The starting design is a 64-residue minibinder against bacterial 7,8-dihydroneopterin aldolase.

Target sequence: MGQDKIILAGLEFYGFHGNHPAEQQLGQPFIVDLELYLDLEPAGRTDALEATVNYGQVYRLVQEIVTGRPYKLLEALAAAISDGILAGFPVDEVLVRVKKPRAPLPGSFDYAAVEIRRRRKE

Starting sequence: GPKPPGSIEEVFEILEKLIKEKLEDPIELPIYMKKNYPDFKEETKEIFKKYDDDFDEEIFDKYF

Predicted complex (target, then binder):
């Protein structure tokens, strides 16, 4: 198994995901981290754009999902991002972490988050 | 898709609606406001006083 990956970290978008009405009507920031797993040797050898993944296009897909329809669960939002990436790009596996730095929980913490890892099937 | 509020005044209008329509738990809403609008405790409290007929200042101060 290859360990090569492309990393997009700290992608911040404003969204309306959550189970609480205030989250759904007022929103909050969400931060997305991604690891895209694919063999990077061909791109490194050839310097050819078609041998890698256009992470600008990945960014726009994630932006569209996070700023689009709201989800009640971070698990569902993360799954939608994972499914979109696997369907739209030639990656073998994706890690998706969705963070809520302002999650409406009492107490002090940096963020609440869900992290999933999904492989392309077949 | 939906857009973030464009001003604190818009936030307060939405907060008023949530309170008047009893759409959110009186504990969870102060927590949300503290996390997202920490500088507006007194303004938030005054909106609760005006529009929440069950307002409990001790509970509000505990969670904001």
């Amino acid at each position: 198994m290859g360990q090569d990956k492309i990393i997009l970290a700290g992608l911040e978008f404003y969204g309306f995901h959550g189970n609480h009405p205030a989250e759904q009507q007022l929103g909050q920031p969400f931060i997305v981290d991604l690891e895209l797993y694919l063999d990077l040797e061909p791109a490194g050898r050839t310097d050819a754009l078609e041998a890698t993944v256009n992470y600008g296009q990945v960014y726009r897909l994630v932006q569209e999902i996070v700023t689009g329809r709201p989800y009640k669960l971070l698990e569902a939002l993360a799954a939608a991002i994972s499914d979109g990436i696997l369907a739209g790009f030639p990656v073998d596996e994706v890690l998706v972490r969705v963070k809520k730095p302002r999650a409406p929980l009492p107490g002090s913490f940096d963020y609440a988050a869900v992290e999933i890892r999904r492989r392309r099937k077949e | 898709g939906p857009k973030p509020p464009g001003s604190i005044e818009e936030v307060f209008e939405i907060l008023e609606k949530l309170i008047k329509e009893k759409l959110e738990d009186p504990i969870e809403l102060p927590i949300y406001m503290k996390k997202n609008y920490p500088d507006f405790k007194e303004e938030t409290k005054e909106i609760f006083k005006k529009y929440d007929d069950d307002f409990d200042e001790e509970i509000f101060d505990k969670y904001f």

All structures and binding changes here are computed predictions, with nothing measured in the lab.

The binder's opening loop rests P2 on target F16 and P4 on target Y14. Its first helix and the following loop cover the target from H20 to L26. In its second helix, E28 meets target H20, I31 lies on target P104, L105 and P106, and Y32 sits against target A22 and L26. Binder K35 and N36 both contact target R102.

## Variant 1: E28Q, N36D

E to Q at position 28 with N to D at position 36 has a strongly negative predicted binding outlook. The original residues meet target H20 and R102, but the variant has no reliable placement. An acid near arginine looks attractive on paper, yet the pair fails, and neither replacement can be blamed alone. The starting design remains the baseline.

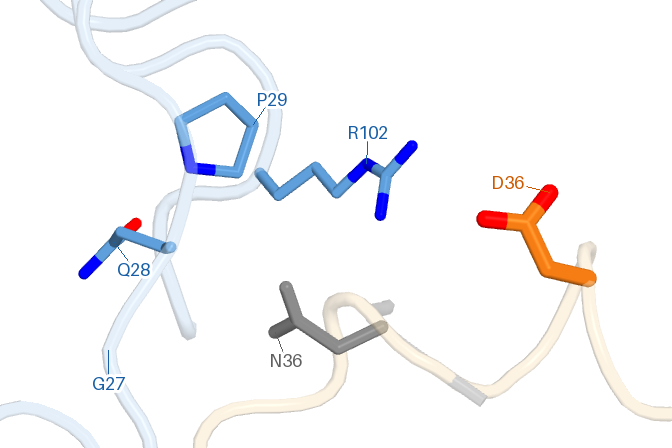
N36D overlaid on the earlier pose, with the old side chain gray, the new one orange and target G27, Q28, P29 and R102 blue. In every panel, a dashed line is a polar contact in that particular model; some don't hold up in repeat predictions, and the text doesn't count them.

## Variant 2: I31D, N36Y

In brief, the prediction for I to D at position 31 with N to Y at position 36 is far worse. No dependable pose emerges. A charge plausibly suits target P104, L105 and P106 poorly compared with isoleucine, though the change beside target R102 may also matter. The baseline stays.

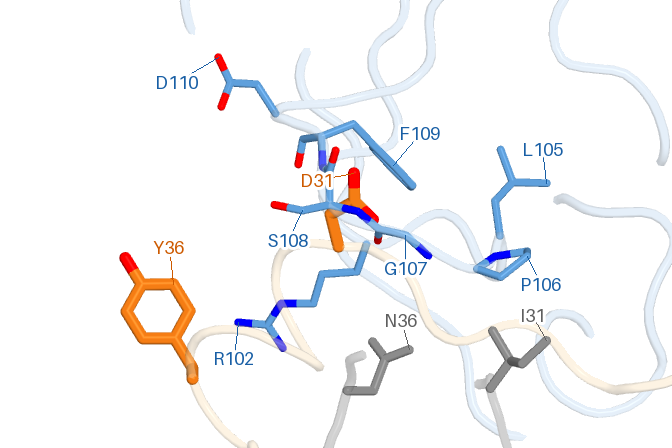
I31D and N36Y overlaid on the earlier pose, near target R102, L105, P106 and F109.

## Variant 3: K3L

The variant with K to L at position 3 is predicted to bind about as strongly as the baseline. Both side chains only graze target F16, so leucine seems to find little surface to bury. K3 is retained.

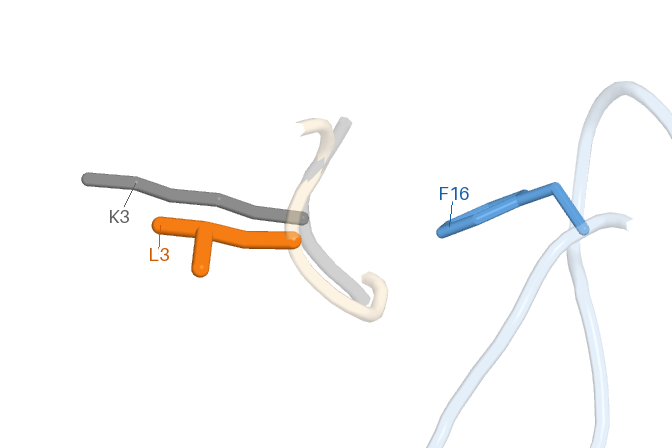
K3L beside target F16.

## Variant 4: I14V, N36E

Judged against the baseline, I to V at position 14 with N to E at position 36 greatly diminishes predicted binding. The pose is uncertain. Valine may fall short of target L26, which isoleucine reaches, or glutamate may fit beside target R102 less well than asparagine. Both are dropped.

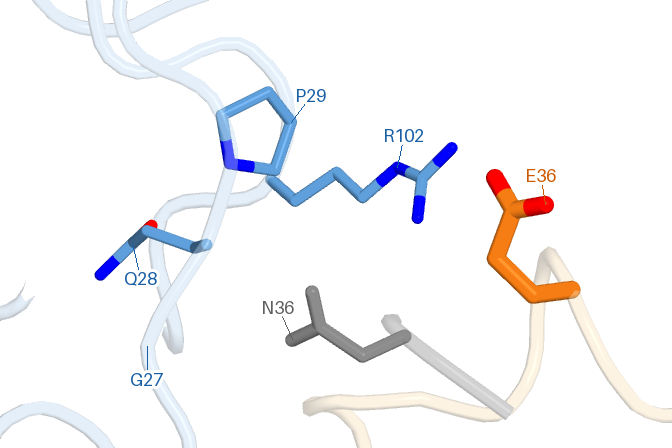
N36E overlaid on the earlier pose, near target G27, Q28, P29 and R102.

## Variant 5: E28I

The modelled interaction benefits greatly from E to I at position 28. Both residues lie against target H20, so the difference is probably chemical: isoleucine can cover the histidine ring without the cost of stripping water from a carboxylate. This variant becomes the baseline.

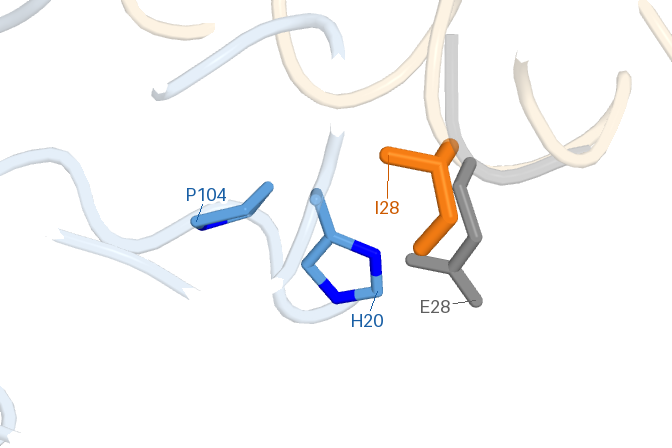
E28I with target H20 and P104.

## Variant 6: P2H

For P to H at position 2, we'd expect binding on par with the baseline's. Histidine keeps the contact with target F16, loses target T67 and hydrogen-bonds to the backbone of target Q24. The trade appears even, and P2 stays.

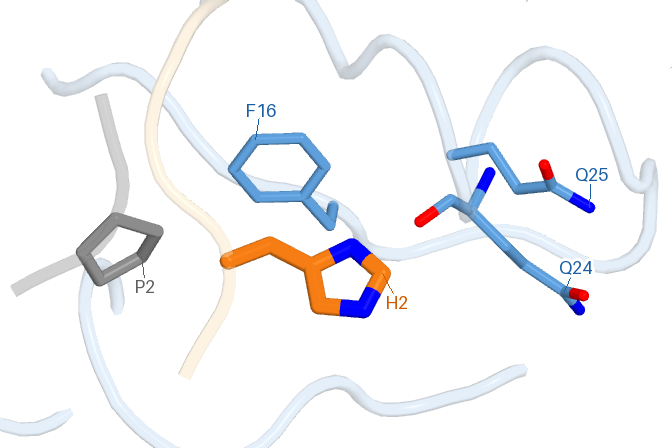
P2H near target F16, Q24 and Q25, with the old binder overlaid on the new pose.

## Variant 7: P2S

P to S at position 2 has a neutral predicted binding outlook. Serine touches target F16 and T67 as proline does, suggesting that the ring is dispensable here. The baseline is unchanged.

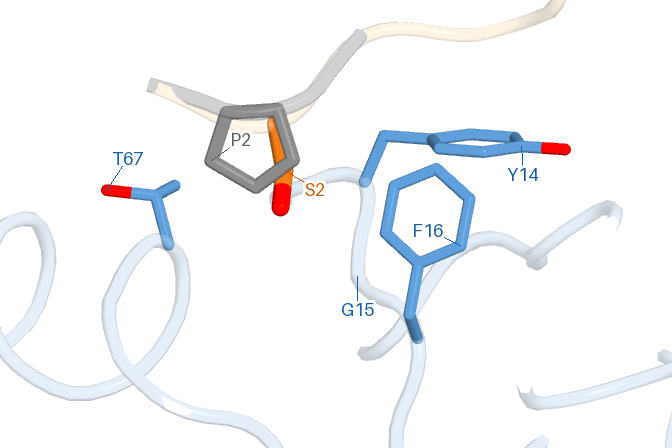
P2S with target Y14, G15, F16 and T67.

## Variant 8: M33F, K35N

In a word, the prediction for M to F at position 33 with K to N at position 35 is better. Phenylalanine reaches target L26, whereas methionine has no steady contact. Asparagine stays against target R102 and exchanges lysine's hydrogen bond to the target backbone at G107 for bonds at A103 and L105. Binder V11 also gains target L26, and binder N36 bonds to the backbone of target R102. Nonpolar burial, backbone pairing or both could explain the gain. Both replacements enter the baseline.

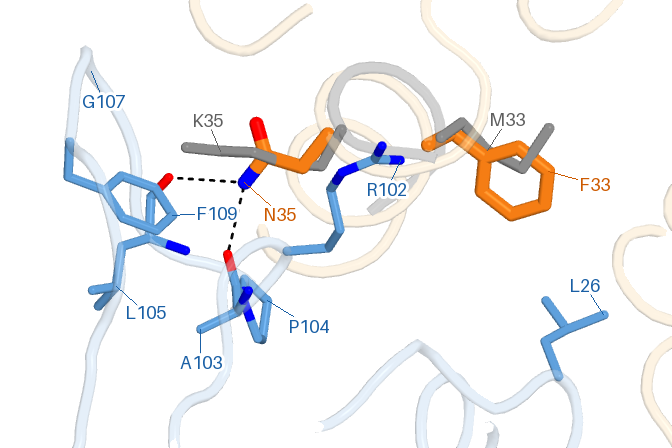
M33F and K35N with target L26, R102, A103, L105 and G107.

## Variant 9: Y32L

With Y to L at position 32, the variant is expected to bind about as strongly as the baseline. Leucine keeps target A22 and adds E23, giving up target L26 and the hydrogen bond to the G27 backbone. Binder V11 also leaves target L26, but new contacts elsewhere with target Y14 and Q25 may compensate. Y32 stays.

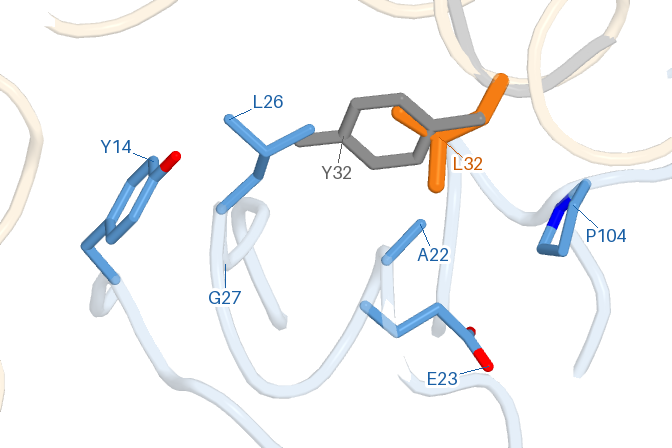
Y32L with target A22, E23, L26 and G27.

## Variant 10: L23V

Against the baseline, L to V at position 23 confers essentially no change in predicted binding. Leucine skims target P21 and Q25, while valine settles on P21. That closer contact seems to count for little, and L23 is kept.

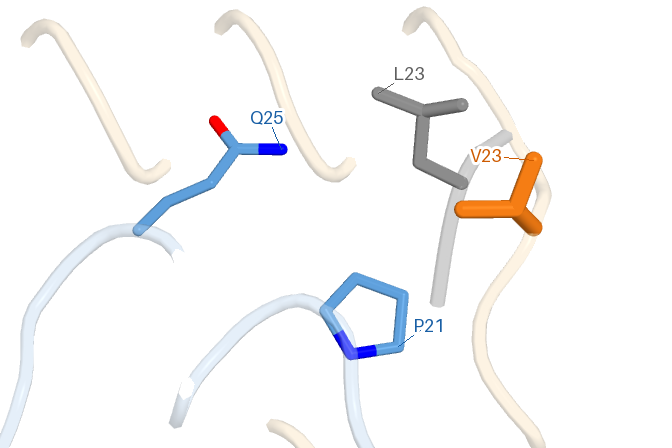
L23V with target P21 and Q25.

## Variant 11: L23W, N35F

The modelled interaction suffers with L to W at position 23 and N to F at position 35. Tryptophan rests on target P21. Phenylalanine meets target R102 and F109, but the hydrogen bonds to the backbone of target A103 and L105 vanish, and binder N36 shifts its bond off the backbone of target R102. The added bulk may not repay those losses. Neither replacement is kept.

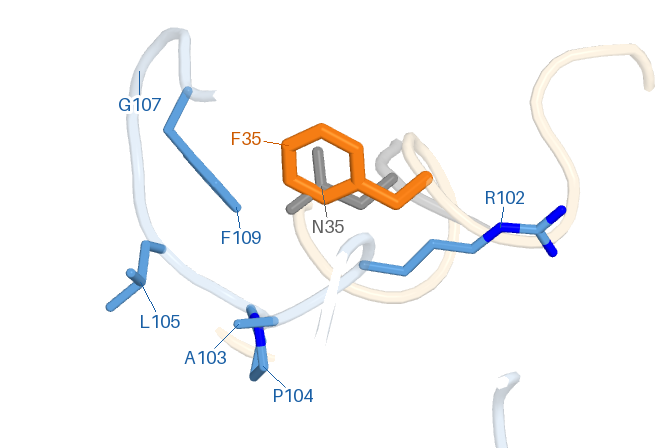
N35F with target R102, A103, L105 and F109.

## Variant 12: G6Y

For G to Y at position 6, we'd expect stronger binding than the baseline's. Glycine makes no lasting contact, whereas tyrosine spans target F16 and L26 and hydrogen-bonds to the backbone of target Q25. A ring with a polar tip seems well suited to this mixed surface. Binder P2 moves from target F16 to E12, F13 and Y14. Y6 joins the baseline.

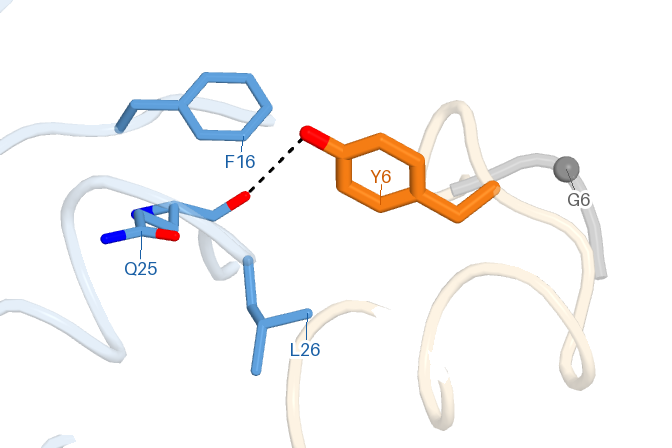
G6Y with target F16, Q25 and L26.

## Variant 13: Y32G

Y to G at position 32 has a strongly negative predicted binding outlook. The variant cannot be placed with confidence. Glycine offers no side chain to target A22 and L26 and may loosen the helix. Since leucine is tolerated, lost bulk or helix stability is a likelier cause than the lost hydrogen bond. The baseline holds.

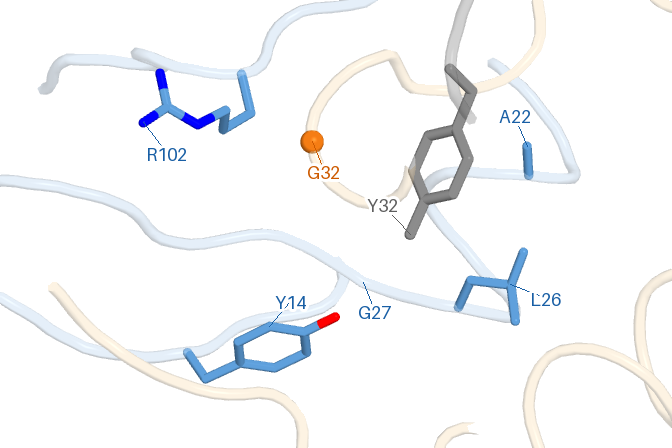
Y32G overlaid on the earlier pose, near target A22, L26 and G27.

## Variant 14: G1Y, N36Y

Summed up, the prediction for G to Y at position 1 with N to Y at position 36 is far worse. Position 1 goes from brushing target E12 to lying on target P29, I31 and P101. Position 36 abandons target R102 for Y14 and P29, and binder N35 loses its bond to target L105. Disrupted backbone bonding may be responsible, though the replacements are not tested separately. Both are dropped.

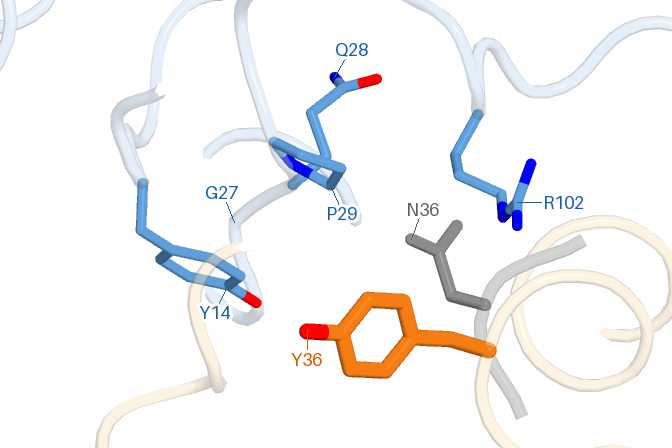
N36Y with target Y14, P29 and R102.

## Variant 15: E24I, Y32F

The variant with E to I at position 24 and Y to F at position 32 is predicted to bind about as strongly as the baseline. Isoleucine loses glutamate's contacts with target P21 and A22, including a backbone hydrogen bond. Phenylalanine retains target A22 and L26 and adds E23, without the bond to target G27. Neither bond appears essential. The baseline stays.

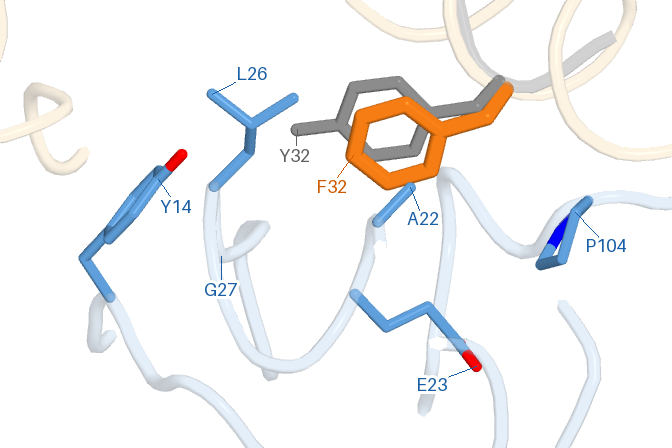
Y32F with target A22, E23, L26 and G27.

## Variant 16: Y6K, N35K

Relative to the baseline, Y to K at position 6 with N to K at position 35 diminishes predicted binding. Position 6 lets go of target F16, Q25 and L26. Binder K35 touches target R102 and F109 and bonds to the target backbone at L105 and G107, losing A103. Losing the tyrosine probably contributes, given its earlier effect alone. Y6 and N35 remain.

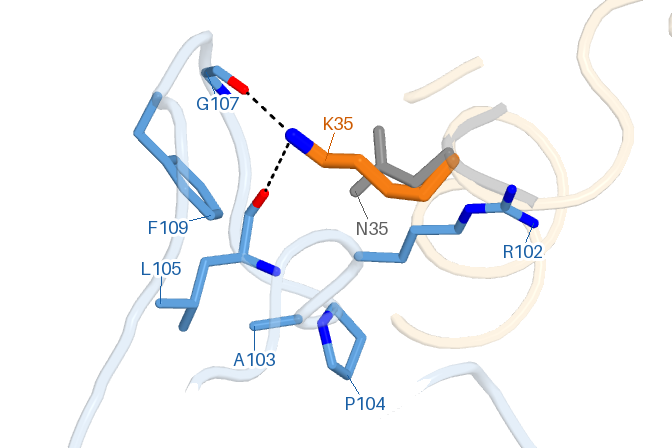
N35K with target R102, A103, L105, G107 and F109.

## Variant 17: P38G

The modelled interaction is essentially unaffected by P to G at position 38. Neither residue in this loop makes steady contact with the target, and P38 is retained.

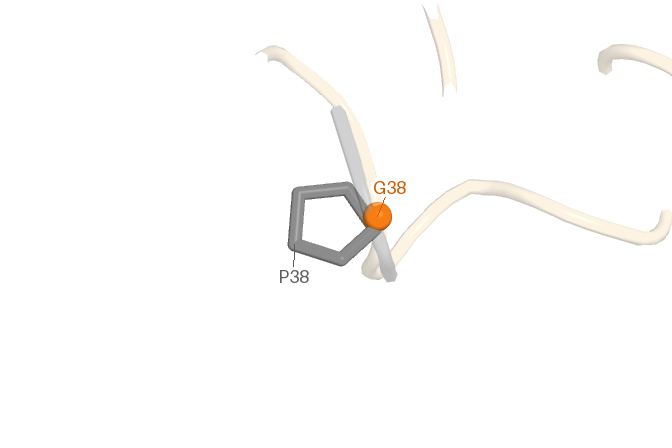
P38G, with no target residue near enough to show.

## Variant 18: P30I, D39E

For P to I at position 30 with D to E at position 39, we'd expect stronger binding than the baseline's. Neither position steadily touches the target before or after, while binder V11 loses target L26 and binder L18 loses target A22. The contacts do not explain the gain. Removing proline might steady the second helix, but that replacement is not isolated. Both are carried forward.

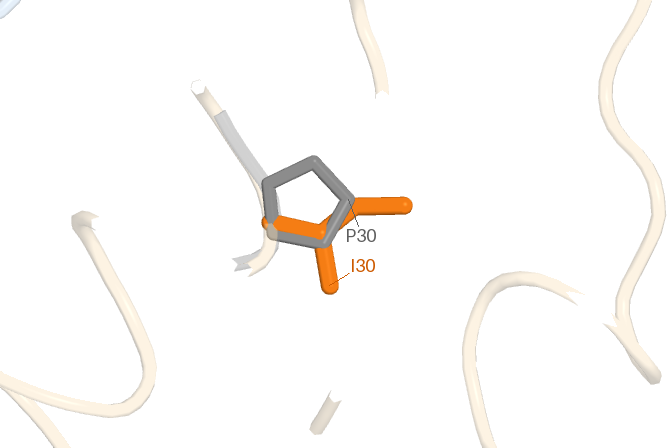
P30I, with no target residue near enough to show.

## The resulting design

Variant 18 is the best overall, carrying G6Y, E28I, P30I, M33F, K35N and D39E. Its interface is confidently modelled, and its predicted binding is far better than the starting design's.

Final sequence: GPKPPYSIEEVFEILEKLIKEKLEDPIILIIYFKNNYPEFKEETKEIFKKYDDDFDEEIFDKYF

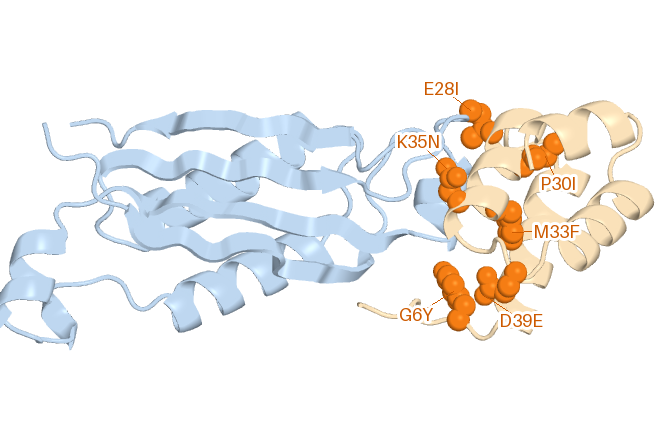
The final complex, with the target pale blue, the binder pale orange and side chains that differ from the start as orange spheres.

## What this target wants

The predictions favor nonpolar cover for two target patches. On the first, binder I28 meets target H20 and P104, while binder I31 covers target P104 to P106. On the second, binder Y6 bridges target F16 and L26, with binder I14, Y32 and F33 also gathered around L26. Isoleucine at 28 and tyrosine at 6 have the clearest support, since each helps alone. Position 32 appears to need hydrophobic bulk, whether tyrosine, phenylalanine or leucine.

Beside target R102 to L105, the predictions favor small neutral amides at binder positions 35 and 36 that allow hydrogen bonds to the target backbone, although this evidence comes entirely from paired replacements. Binder positions 2, 3 and 38 tolerate the changes tried. The predictions argue against glycine at 32 and, less certainly because other changes accompany them, against aspartate at 31, lysine at 6, phenylalanine or lysine at 35, and acids or tyrosine at 36.